Side-chain replacements in a minibinder against THEM4

The target is the acyl-coenzyme A thioesterase THEM4 from Solirubrobacterales.

Target sequence: MGLRLRVDGDRVRGNVRFDRRQEGAPGFAHGGAVATVLDDALGSVLILIERPAVTANLNVDFRAPAFLHHDLDIEAWCEQTDGRKLHLAGRLLDGETVLAEARGLFIEVDVDHFRRGGRELPEPWVSWAGRSAGD

Starting binder: SKRERLLRKAKEIVDRRIEEFKRETGEEVELEVEIEPDGDGYRPVVYLLKKSFSHLAFMFHIEVYREVLEFVERQ

In silico complex, binder last:
Amino acid sequence: MGLRLRVDGDRVRGNVRFDRRQEGAPGFAHGGAVATVLDDALGSVLILIERPAVTANLNVDFRAPAFLHHDLDIEAWCEQTDGRKLHLAGRLLDGETVLAEARGLFIEVDVDHFRRGGRELPEPWVSWAGRSAGD
Amino acid sequence: SKRERLLRKAKEIVDRRIEEFKRETGEEVELEVEIEPDGDGYRPVVYLLKKSFSHLAFMFHIEVYREVLEFVERQ
Repeated sequence: MGLRLRVDGDRVRGNVRFDRRQEGAPGFAHGGAVATVLDDALGSVLILIERPAVTANLNVDFRAPAFLHHDLDIEAWCEQTDGRKLHLAGRLLDGETVLAEARGLFIEVDVDHFRRGGRELPEPWVSWAGRSAGD
Repeated sequence: SKRERLLRKAKEIVDRRIEEFKRETGEEVELEVEIEPDGDGYRPVVYLLKKSFSHLAFMFHIEVYREVLEFVERQ
């Protein structure tokens, strides 16, 4: 899928263009593909605000179908934080039409929890180690 | 023009950082840079073209964006 993201202040914004590889119903993007790009945008917000977290819940409201081959706009942001609970939101648009809205609950964790994945952590993530472990 | 000069320099920064990323990680990343009007001056926009859902690429993208932003702000 043609997804590109950028930083815009404290938000993640970008563009997405679905093609036949993401087709669900004929001529439309599969709902799972829509959810996937929204989840990626929300996860990118976590990186932008430097708060490593795991997904506890992702809710996507599908408001209108996403045409293949349209240049769609995507945006995501952090709405609220409450201790370790991070409430993120995002939306997918075709011009002025809202196609889908996402809300995610993420639980902040010590970045060392991701070492269990077996990959070396990026240096910025290493600098985050220990910040949420009770400090 | 000033915009064109800023864009050329921003592209040099981006290209250098992409090569560094490839050397350090063995992975390729695609970034696009634009220079947009911002009041009486300019601001950069740096896009990450997503090839995967890896957060490493987005984290690197932020580092590059900040470097380009600092350059443009000093002009």

All structures and binding effects here are model predictions, and experiments might show something different.

Trial 1. L48F changes binder Leu48, a strand residue whose backbone hydrogen-bonds to target Leu5. Predicted binding is much weaker. The bond survives, but binder Phe53 leaves target Thr36 and Asp40, and binder Lys50 shifts off Leu5. The larger ring may crowd the binder's own fold and displace the following loop.

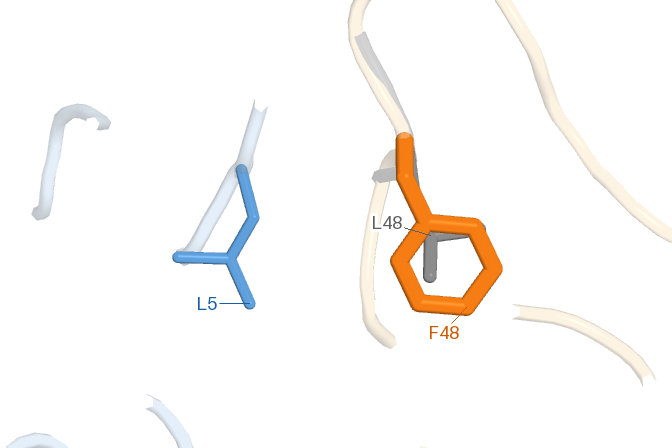
L48F beside target Leu5, with the old side chain gray, the new one orange and target residues blue. In every panel, a dashed line is a polar contact in that particular model; the text follows the consensus of the predictions, so the two can differ.

Trial 2. H55L+L56Q alters a binder helix where His55 touches target Gly43 and Ile47, and Leu56 touches Pro122. The result is a predicted loss. Leu55 keeps Ile47 and trades Gly43 for Pro124 and Trp128, while Gln56 finds no lasting partner. Losing nonpolar cover on Pro122 could contribute, though the replacements are not separated.

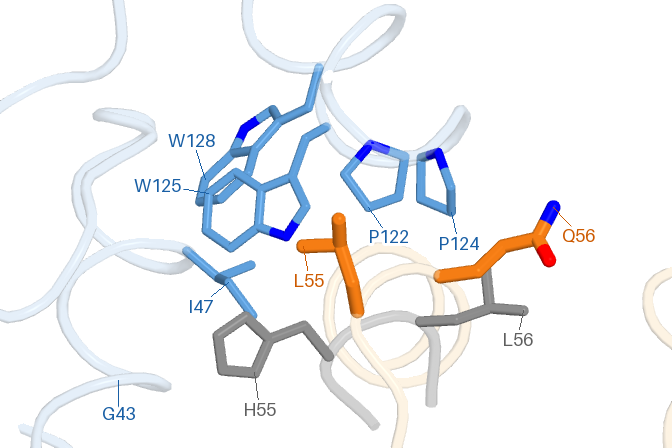
H55L+L56Q with target Gly43, Ile47, Pro122, Pro124, Trp125 and Trp128.

Trial 3. Y47R replaces the binder strand's Tyr47, which lies against target Arg4 and Arg6. Predicted affinity is lower. Arg47 loses Arg4 and brings its positive charge close to Arg6, so repulsion probably takes the place of favorable packing between a ring and the arginines.

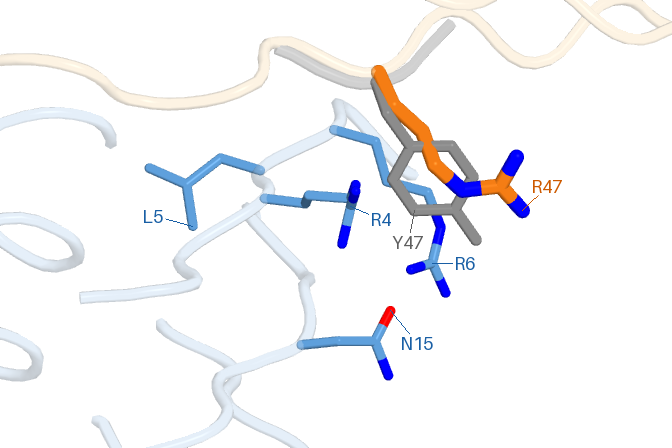
Y47R with target Arg4, Leu5, Arg6 and Asn15.

Trial 4. In K50M+M59A, the binder's loop residue Lys50 starts with a salt bridge to target Asp40, a backbone bond to Leu3 and packing against Leu3 and Leu5. Helical Met59 lies among target Ile47, Pro122, Pro124, Trp125 and Trp128. The modelled interface deteriorates. Met50 keeps only Leu3 and Ala59 only Pro124, so either the missing charge or the vacated hydrophobic patch could be responsible.

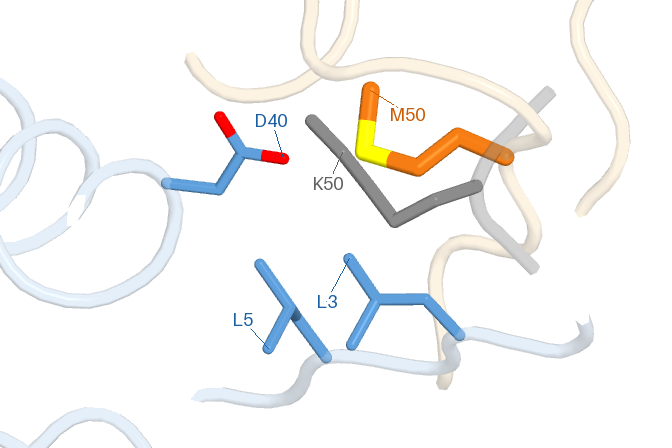
K50M with target Leu3, Leu5 and Asp40.

Trial 5. Y47W+I62V changes binder Tyr47, on target Arg4 and Arg6, and helical Ile62, on target Ile47 and Leu48. Predicted binding is stronger, and this becomes the best design so far. Trp47 keeps the arginines and extends to target Leu5, Gly14 and Asn15, while Val62 only grazes Val7 and Ile47. The broader ring is a plausible cause, but neither replacement is tested alone.

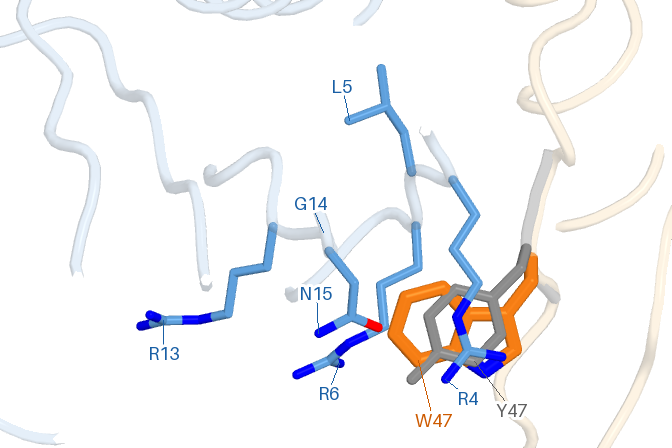
Y47W with target Arg4, Leu5, Arg6, Arg13, Gly14 and Asn15.

Trial 6. F58L+E63Q, made on the design carrying Trp47 and Val62, changes the binder helix. Phe58 sits among target Leu5, Val12, Ser44 and Ile47, and Glu63 brushes Pro124. A large predicted loss follows. Leu58 holds only Ile47, while Gln63 stays as peripheral as the glutamate was. Leucine probably underfills the pocket between the target's strands and helix.

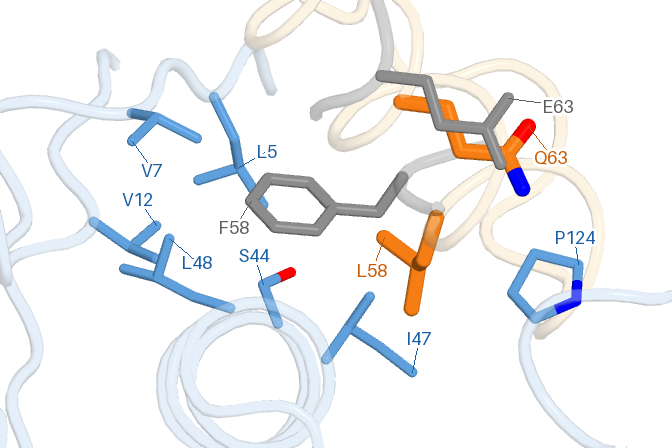
F58L+E63Q with target residues including Leu5, Val12, Ser44, Ile47 and Pro124.

Trial 7. V45Y+K50L replaces the binder strand's Val45, against target Arg6, and Lys50, the partner of target Leu3, Leu5 and Asp40. Predicted affinity is far lower. Tyr45 still meets Arg6 and Leu50 keeps both leucines, but the salt bridge disappears and binder Phe53 leaves target Met1 and Thr36. As in trial 4, the charge may matter, although a second replacement again clouds the reading.

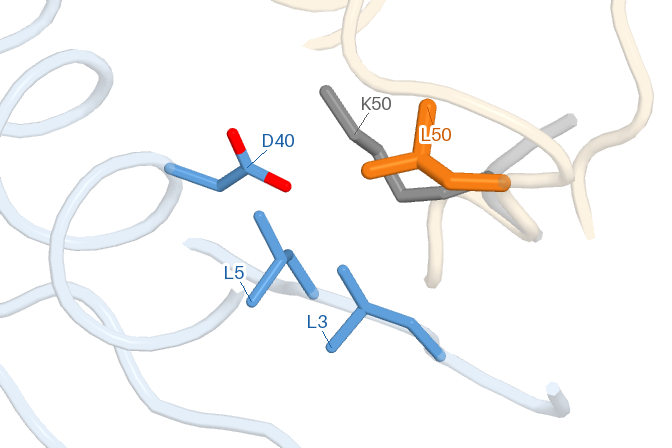
K50L with target Leu3, Leu5 and Asp40.

Trial 8. F58Y adds a hydroxyl to binder Phe58, in the pocket of target Leu5, Val12, Ser44 and Ile47. Predicted binding is weaker. Tyr58 loses Val12, and a new salt bridge from binder Arg43 to target Asp8 does not compensate. The largely nonpolar pocket seems to fit phenylalanine closely, with little room for a polar tip.

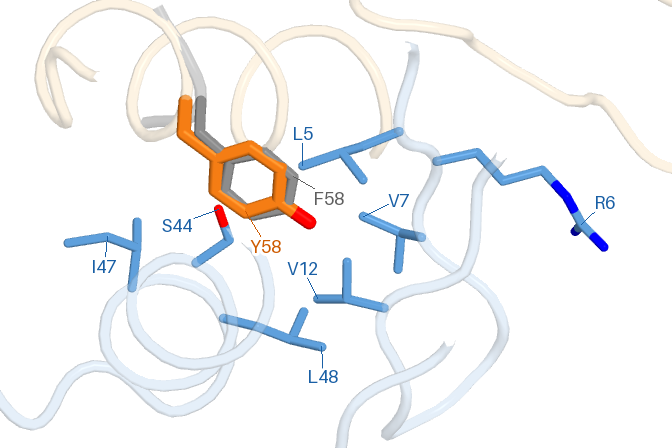
F58Y with target residues including Leu5, Val12, Ser44 and Ile47.

Trial 9. V46Q+W47Y changes binder Val46, which skims target Leu5, Arg6 and Val7, and Trp47, which spans Arg4 to Arg6, Gly14 and Asn15. Predicted affinity is essentially unchanged, and the pair is not kept. Gln46 remains marginal, while Tyr47 covers only the arginines but hydrogen-bonds to Arg6. That bond may offset the smaller ring, which cautions against crediting tryptophan alone in trial 5.

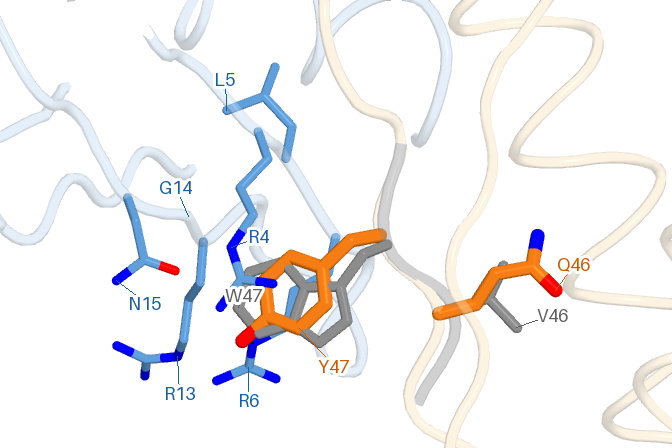
V46Q+W47Y with target Arg4, Leu5, Arg6, Arg13, Gly14 and Asn15.

Trial 10. L48N+F53Y replaces binder Leu48, backbone-bonded to target Leu5, and the loop's Phe53, which rests on target Met1, Thr36 and Asp40. The modelled interface deteriorates sharply. Asn48 keeps its bond, but Tyr53 retains only Asp40, and binder Lys50 loses its backbone bond to target Leu3. Either added polar group could be unsettling the end of the strand and its loop.

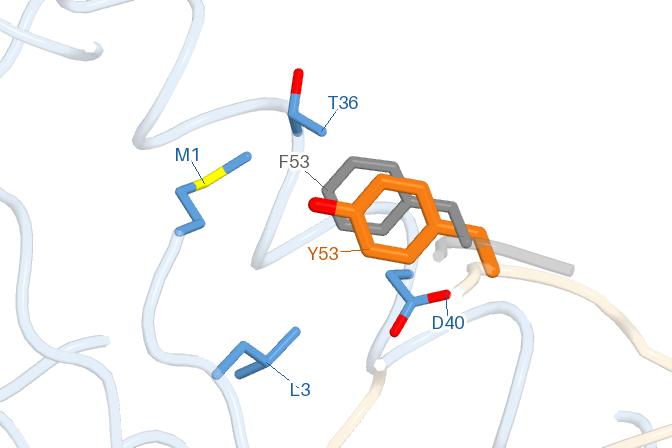
F53Y with target Met1, Leu3, Thr36 and Asp40.

Trial 11. H55S shortens binder His55, which lies on target Gly43 and Ile47. Predicted binding holds about level, and the histidine stays. Ser55 makes only glancing contact with target Ile47 and Trp125, suggesting that the ring's packing contributes little here.

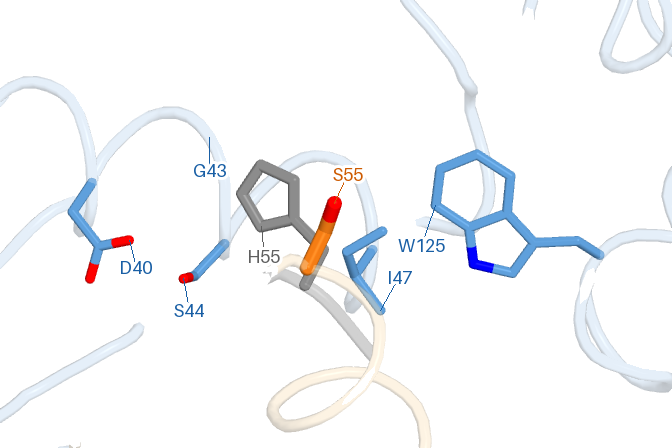
H55S with target Asp40, Gly43, Ser44, Ile47 and Trp125.

Trial 12. F58L+R66Q changes binder Phe58, among target Leu5, Val12, Ser44 and Ile47, and helical Arg66, which forms a salt bridge with target Glu50 and hydrogen-bonds to the backbone of target Leu48. The predicted loss is large. Leu58 keeps just Ser44 and Ile47, and Gln66 has no stable contact. An underfilled pocket would agree with trial 6, but the lost arginine contacts may share the blame.

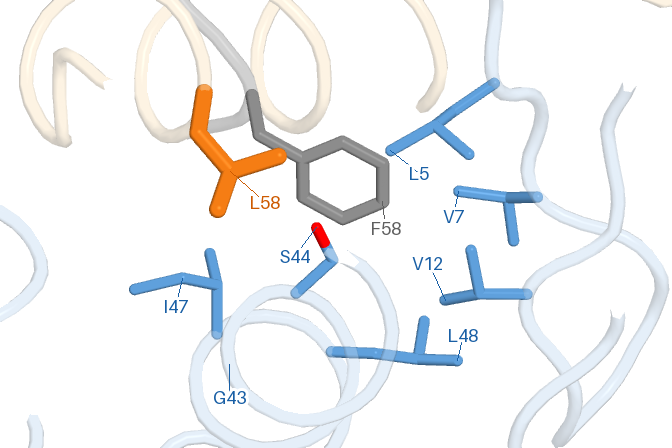
F58L with target residues including Leu5, Val12, Ser44 and Ile47.

Trial 13. L49V+H55F replaces the binder strand's Leu49, against target Arg4, and His55, against target Gly43 and Ile47. The modelled interface neither improves nor deteriorates appreciably, so neither replacement is carried forward. Both new residues keep the same partners. Together with trial 11, this suggests that position 55 tolerates quite different side chains.

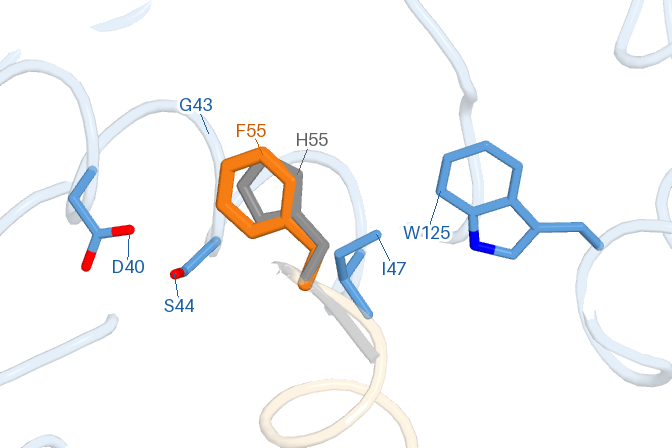
H55F with target Asp40, Gly43, Ser44, Ile47 and Trp125.

Trial 14. L48F+R66L changes binder Leu48, backbone-bonded to target Leu5, and Arg66, which engages target Glu50 and the target Leu48 backbone. Predicted binding is much weaker. Phe48 preserves its bond, but Leu66 loses hold of the target, and binder Met59 slips off target Pro122 and Trp125. L48F alone gives a large predicted loss in trial 1, so the arginine's share is uncertain.

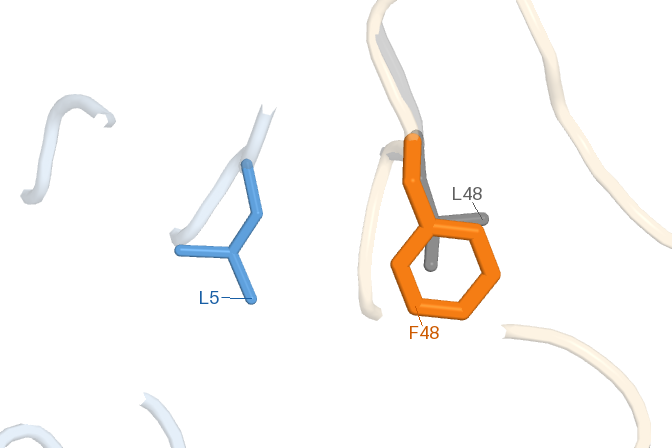
L48F beside target Leu5.

Trial 15. L48Q puts a polar side chain in place of binder Leu48, whose contact with target Leu5 is through the backbone. Predicted affinity is lower. The bond persists, while binder Met59 loses target Pro122 and binder His61 loses target Arg6. With phenylalanine, asparagine and glutamine all appearing in predicted losses, leucine's size and nonpolar character may be what holds the binder's strand and helix in position.

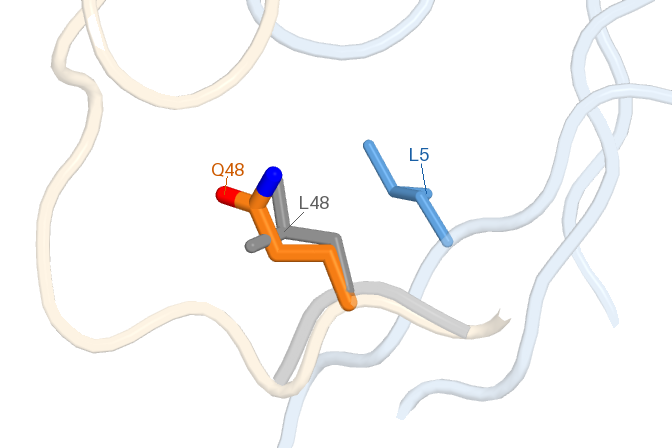
L48Q beside target Leu5.

Trial 16. E63Y replaces binder Glu63, a helix residue in light contact with target Pro124. There is no clear predicted gain or loss, and the glutamate remains. Tyr63 merely brushes target Glu50, Pro124 and Trp128, so the position probably lies too far out for a ring to pack well.

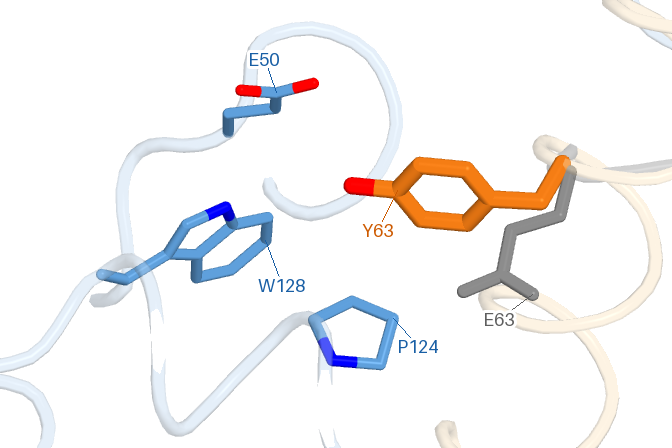
E63Y with target Glu50, Pro124 and Trp128.

Trial 17. L49I swaps binder Leu49, against target Arg4, for its isomer. The modelled interface improves, and the replacement is kept. Ile49 still meets Arg4, while binder His55 and Leu56 now also reach target Trp125. The local contacts do not explain the gain. Isoleucine may steady the strand while retaining leucine's bulk, since the smaller valine, paired with H55F, brings no predicted gain.

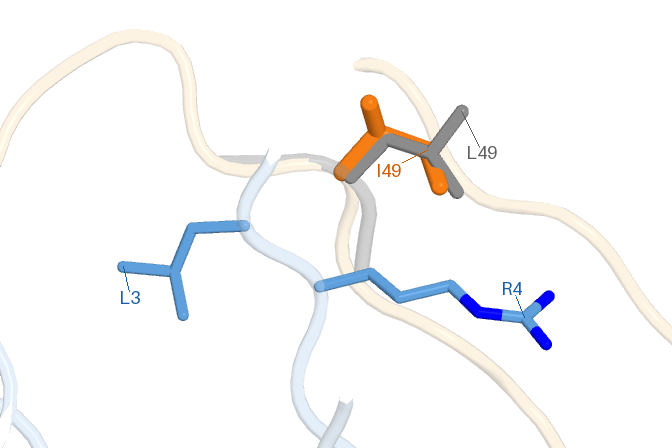
L49I with target Leu3 and Arg4.

The best design overall carries Y47W+L49I+I62V, and its predicted binding is much stronger than that of the starting binder.

Final binder: SKRERLLRKAKEIVDRRIEEFKRETGEEVELEVEIEPDGDGYRPVVWLIKKSFSHLAFMFHVEVYREVLEFVERQ

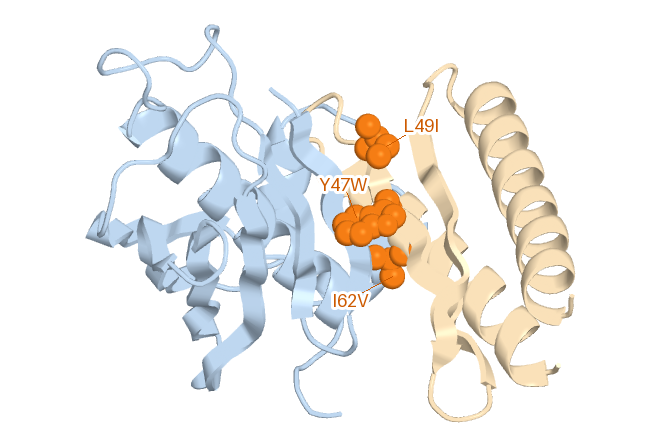
The final complex, with the target pale blue, the binder pale orange and the side chains that differ from the start as orange spheres.

The predictions favor a binder strand that pairs with target Leu3 and Leu5 through the backbones of binder Lys50 and Leu48. Along it, they favor an aromatic ring at 47 over target Arg4 and Arg6, leucine at 48 and isoleucine at 49. In the helix, phenylalanine at 58 best suits the pocket of target Leu5, Val12, Ser44 and Ile47.

Evidence from paired replacements, which is less certain, supports keeping binder Phe53 against target Met1 and Thr36, and nonpolar Leu56 and Met59 on the target's proline and tryptophan patch. It also supports positive side chains at 50 and 66, facing target Asp40 and Glu50. Binder positions 55 and 63 appear more tolerant. The choices to avoid are a positive charge at 47, an aromatic or polar residue at 48, and a smaller or hydroxyl-bearing side chain at 58.